Changing a nanobody against a Streptomyces STAS domain-containing protein

The target was a STAS domain-containing protein from Streptomyces: MNIVTVIDGTSAHITPYGDIDFDTLPPLRAAADALPAHVTALVWDLNHTAFMDTAGLHLLFAPRPPGGPNRRTTVTGLCSQPLRLLFLAADLHPAVFDLTRLFPDTPPTGLQQTAPEGP

The starting nanobody, numbered sequentially rather than by an antibody scheme, was: QVQLQESGGGLVQAGGSLRLSCAASGNTFFIYNMGWYRQAPGKERELVASITSRGRANYADSVKGRFTISRDNAKNTVYLQMNSLKPEDTAVYYCAALKVVPGSGNGPRYDLIRYWGQGTQVTVSS

All structures and effects on binding described here were computed, not measured.

Round 1. R114M replaced a CDR3 arginine that formed a salt bridge with target Asp105 and hydrogen bonds to the backbone of target Thr100 and Pro104. With R114M, predicted binding held steady, and the starting design remained the template. In a shifted pose, Met114 lay against target Thr100 and Phe103. Nonpolar packing, plus new contacts elsewhere, may have offset the lost polar bonds.

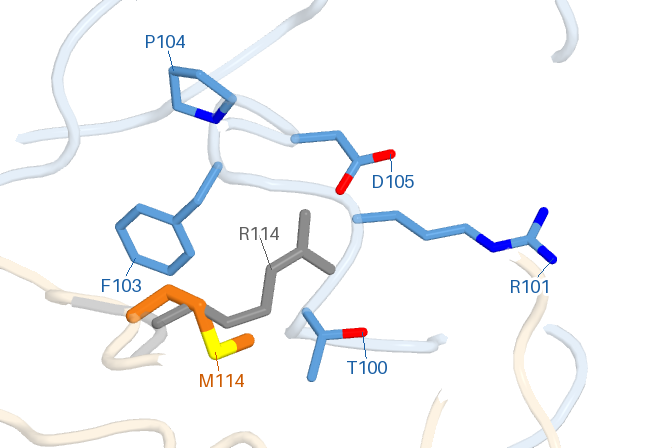
R114M is shown with the old side chain in gray, the new one in orange, and target residues including Thr100, Phe103 and Asp105 in blue. Only one of the repeated predictions is pictured each time, with dashes for its possible hydrogen bonds; the discussion ignores those that don't recur across predictions.

Round 2. R109Y changed a CDR3 arginine that rested against target Asn47, Gly77 and Cys79 and hydrogen-bonded to the Asn47 backbone. Carrying R109Y, the binder was predicted to bind far worse than the template, which was kept. No reliable pose emerged. A rigid ring probably could not reproduce arginine's flexible reach into these target loops.

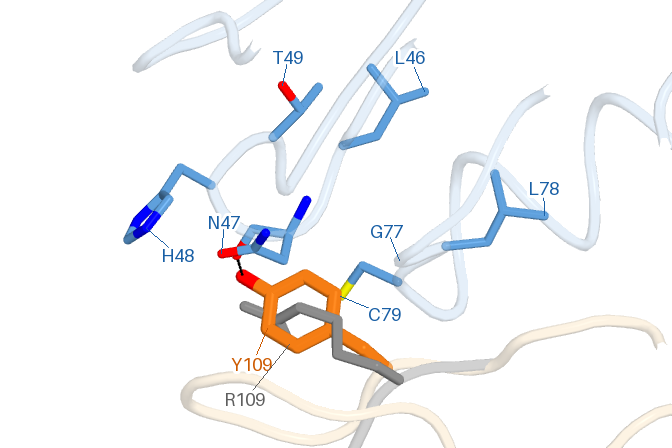
R109Y is shown beside target Asn47, Gly77 and Cys79.

Round 3. N27Q lengthened a CDR1 residue that had no lasting contact with the target. As a variant of the template, N27Q was an about equally effective binder in the prediction and was not adopted. Gln27 found no stable partner either, as seemed reasonable for a conservative swap outside the interface.

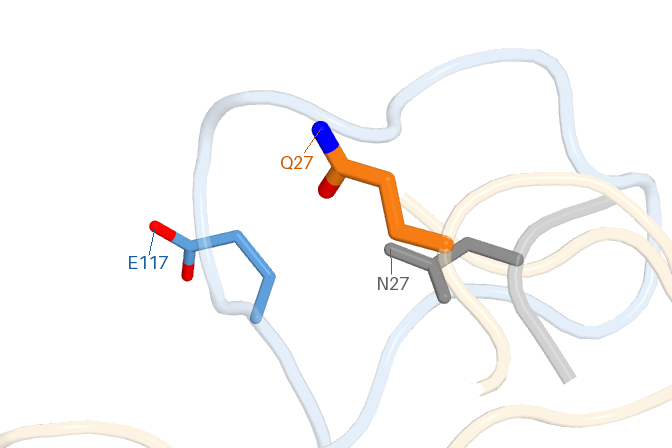
N27Q is shown with target Glu117.

Round 4. R54A + I113Y altered CDR2 Arg54, which had no regular target partner, and CDR3 Ile113, which touched target Thr106. The binder bearing both was predicted to stick better than the template and took its place. Ala54 stayed unengaged, while Tyr113 spread across target Pro104, Thr106, Pro107 and Pro108. Aromatic rings stack well on prolines, a plausible source of the gain, but neither change was tested alone. Binder Pro102 and Tyr110 also gained contacts in the target's C-terminal tail, at Thr114 and Pro116 respectively.

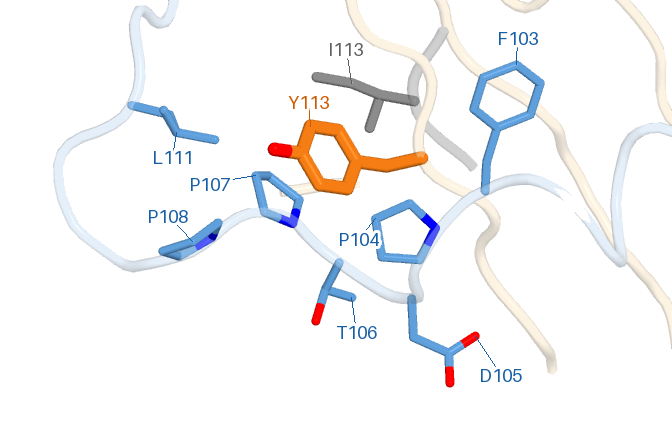
I113Y is shown with target Pro104, Thr106, Pro107 and Pro108.

Round 5. Y110K replaced a CDR3 tyrosine that leaned on target Leu83 and Pro116 and shared a backbone hydrogen bond with target Leu78. With Y110K, modelled binding weakened, so the template stood. Lys110 kept the backbone bond and the Leu83 contact, but the pose moved, and both it and binder Pro102 lost their hold on the tail. A charged, flexible chain probably suited these nonpolar neighbors less well than a ring.

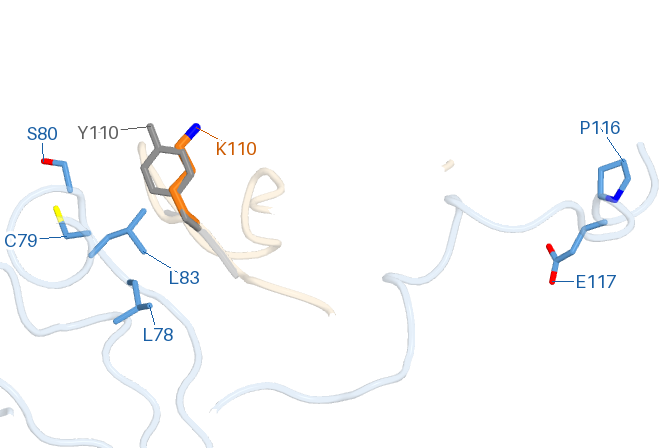
Y110K is shown with target Leu78, Leu83 and Pro116.

Round 6. V100W enlarged a CDR3 valine that sat against target Phe87. Carrying V100W, the binder was expected to bind much worse than the template, and the change was dropped. Trp100 met target Leu83 instead, while binder Pro102 and Tyr110 came away from the tail. The indole may have been too bulky for the space valine had occupied.

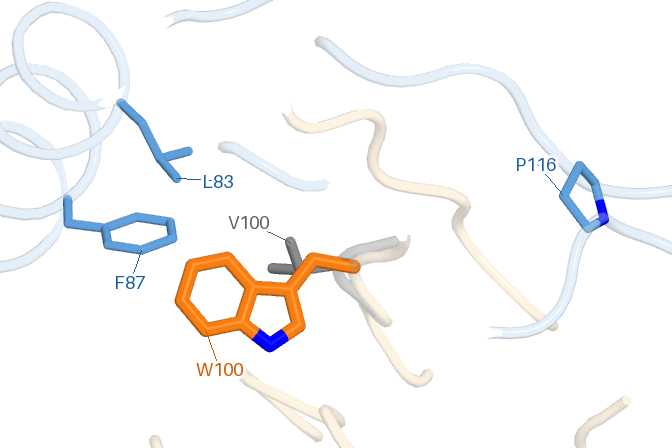
V100W is shown with target Leu83, Phe87 and Pro116.

Round 7. R56Y + V101G changed CDR2 Arg56, which lay against target Asp91, and CDR3 Val101, which grazed target Pro116. This variant of the template was computed to be a far weaker binder and was discarded. Tyr56 still touched Asp91, Gly101 had no stable contact, and the shifted pose separated binder Tyr113 from target Pro104. An awkward ring beside the aspartate or a loop loosened by glycine could have been responsible; the pairing left this open.

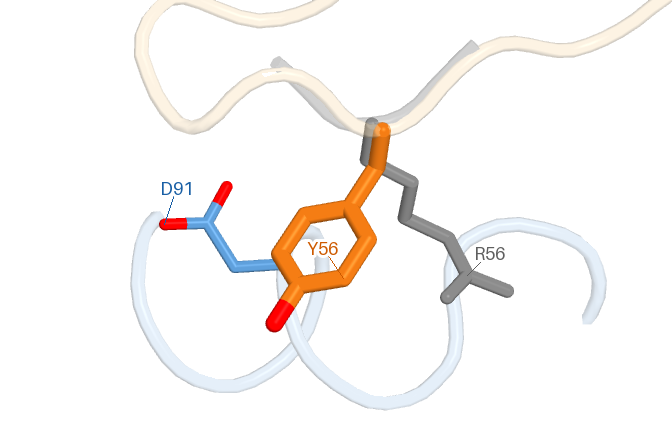
R56Y is shown with target Asp91, with the old binder superimposed on the new pose.

Round 8. L98T shortened a CDR3 leucine nestled against target Leu99 and Phe103. The binder bearing L98T stuck less well than the template in the prediction, so leucine stayed. Thr98 made no consistent contact, and the pose shifted. Threonine was probably too short and polar to cover this hydrophobic patch.

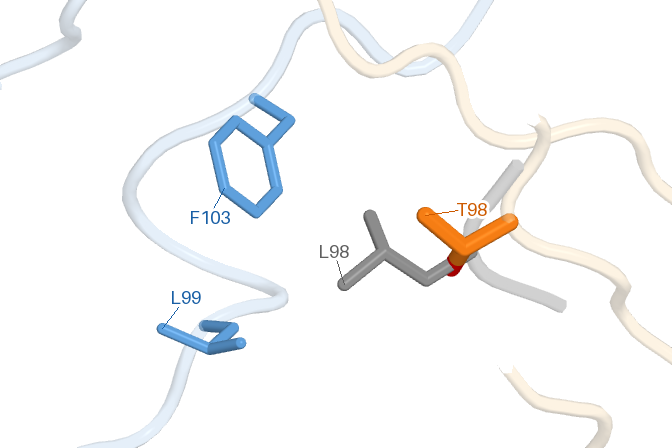
L98T is shown with target Leu99 and Phe103.

Round 9. P102V replaced a CDR3 proline that touched target Thr114 and Pro116. With P102V, predicted binding weakened, and the template was retained. Val102 no longer engaged the target, binder Tyr110 lost target Pro116, and binder Tyr113 and Tyr115 lost target Pro107. These scattered losses suggested that proline's restricted backbone had helped shape the loop.

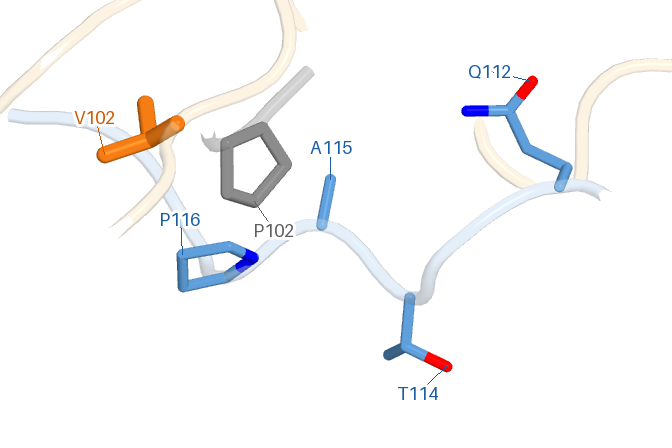
P102V is shown with target Thr114 and Pro116.

Round 10. Y110P returned to the CDR3 tyrosine that contacted target Leu83 and Pro116 and paired its backbone with target Leu78. Carrying Y110P, the binder was predicted to bind far worse than the template and was set aside. It could not be placed reliably, so its contacts were unknown. Proline lacks an amide hydrogen and constrains the main chain, either of which might have disrupted the backbone pairing.

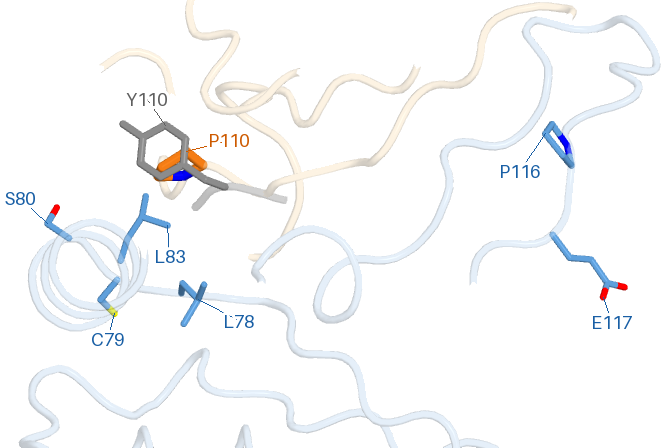
Y110P is shown with target Leu78, Leu83 and Pro116.

Round 11. N27L + Y115L changed CDR1 Asn27, which only brushed target Gln113, and CDR3 Tyr115, which rested on target Thr106 and Pro107. As a variant of the template, the pair gave a weaker predicted binder and was not kept. Neither leucine held a contact, the pose moved, and tail contacts disappeared. Losing the tyrosine's broad face seemed the likelier cause, although the two effects were not separated.

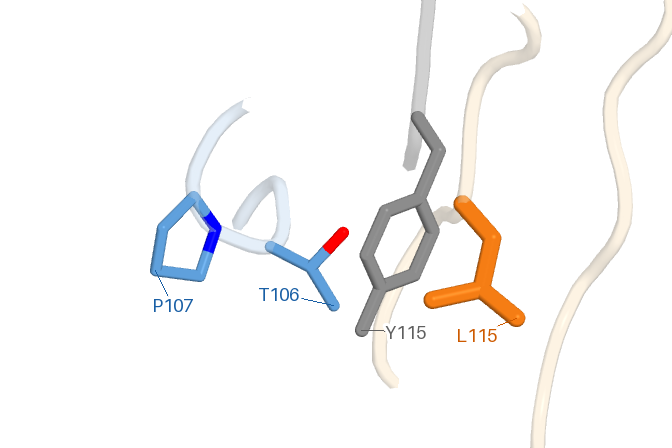
Y115L is shown with target Thr106 and Pro107.

Round 12. F30D put an acid in place of a CDR1 phenylalanine that lay on target Gly118 and Pro119. The binder bearing F30D was modelled to stick about as well as the template, which remained in place. Asp30 had no steady partner, and binder Pro102, Tyr110 and Tyr115 lost target Thr114, Pro116 and Pro107 respectively. These contacts apparently mattered little, a reason for caution in blaming earlier setbacks on the tail alone.

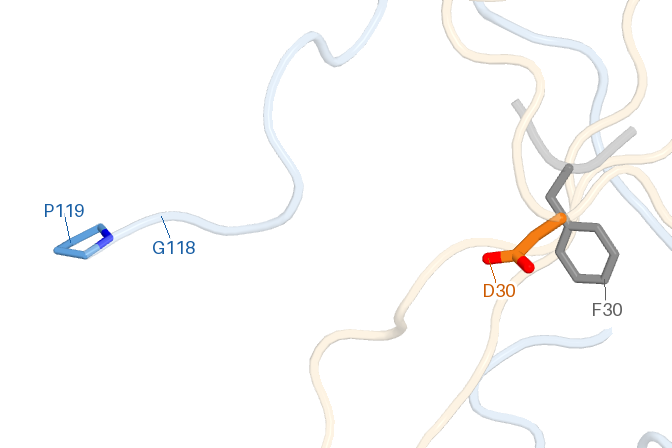
F30D is shown with target Gly118 and Pro119.

Round 13. N33I replaced a CDR1 asparagine that made no persistent target contact. With N33I, predicted binding improved, and this design became the template. Ile33 packed against target Leu99 and Thr100, binder Thr52 gained a hydrogen bond to target Asp91, and binder Trp116 settled against target Asp105. Isoleucine probably extended the hydrophobic cover provided by binder Leu98, outweighing the loss of some tail contacts.

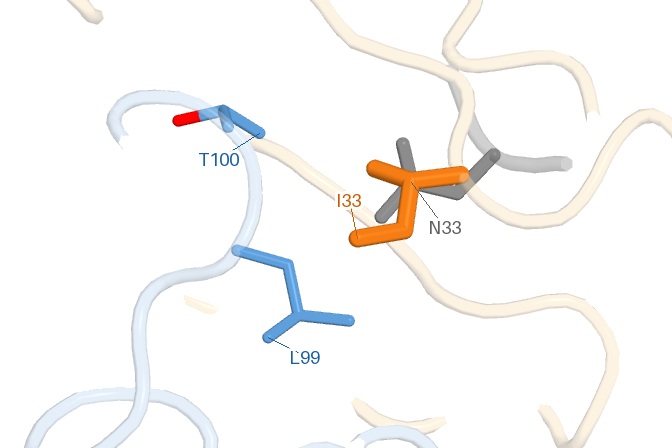
N33I is shown with target Leu99 and Thr100.

Round 14. L98F + Y110I changed two CDR3 residues: Leu98, which touched target Leu99 and Phe103, and Tyr110, which touched target Leu83 and bonded to the target's Leu78 backbone. Carrying both, the binder was computed to bind worse than the template, and neither was kept. Phe98 traded Leu99 for target Thr100, while Ile110 preserved the backbone bond. In the shifted pose, binder Tyr37 and Arg114 lost hydrogen bonds to target Thr100, and binder Leu112 left target Phe87. Shape appeared to matter as well as hydrophobicity, though neither change could be singled out.

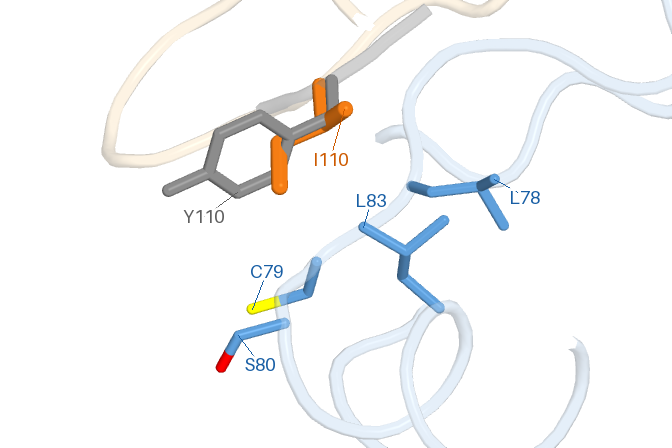
Y110I is shown with target Leu78 and Leu83.

Round 15. R56S shortened the CDR2 arginine that pressed against target Asp91 and hydrogen-bonded to its backbone. The binder bearing R56S was predicted to stick better than the template and replaced it. Ser56 made the same contacts, so they did not explain the gain. Perhaps a small side chain supplied the bond with less crowding or less loss of freedom.

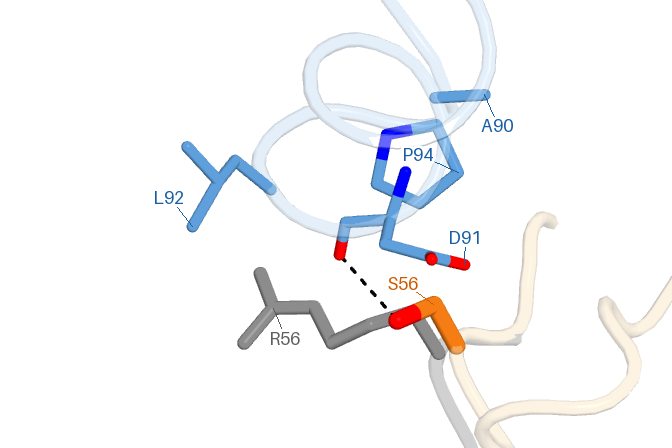
R56S is shown with target Ala90, Asp91, Leu92 and Pro94.

The best design overall carried N33I + R54A + R56S + I113Y, had a confidently modelled interface, and was predicted to bind far better than the starting nanobody. Its sequence was: QVQLQESGGGLVQAGGSLRLSCAASGNTFFIYIMGWYRQAPGKERELVASITSAGSANYADSVKGRFTISRDNAKNTVYLQMNSLKPEDTAVYYCAALKVVPGSGNGPRYDLYRYWGQGTQVTVSS

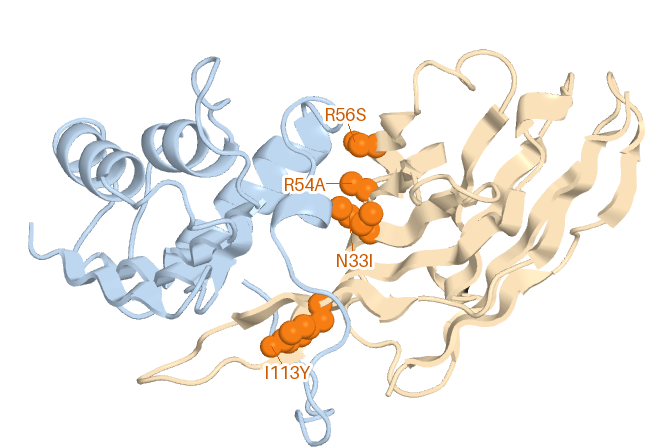
The whole final complex is shown with the target in pale blue, the binder in pale orange, and side chains that differ from the start as orange spheres.

Taken together, the predictions favored well-fitted nonpolar cover over target Phe87, Leu99, Thr100 and Phe103, supplied by binder Tyr32, Ile33, Leu98 and Leu112. Along the target's loops, they favored binder Arg109 reaching target Asn47, binder Tyr110 pairing its backbone with target Leu78 and, on the evidence of paired changes, tyrosines at binder positions 113 and 115 around target Thr106. Target Asp91 was well served by the hydroxyl-bearing binder residues Tyr32, Thr52 and Ser56, with no need for arginine at 56. Binder Arg114 and Trp116 engaged target Asp105, although methionine was tolerated at 114.

The predictions disfavored, in the binder, tyrosine at 109, proline or lysine at 110, tryptophan's bulk at 100, a short polar residue at 98, and trading Pro102 for valine. Contacts with the far end of the target's tail appeared dispensable, and the best design did without them.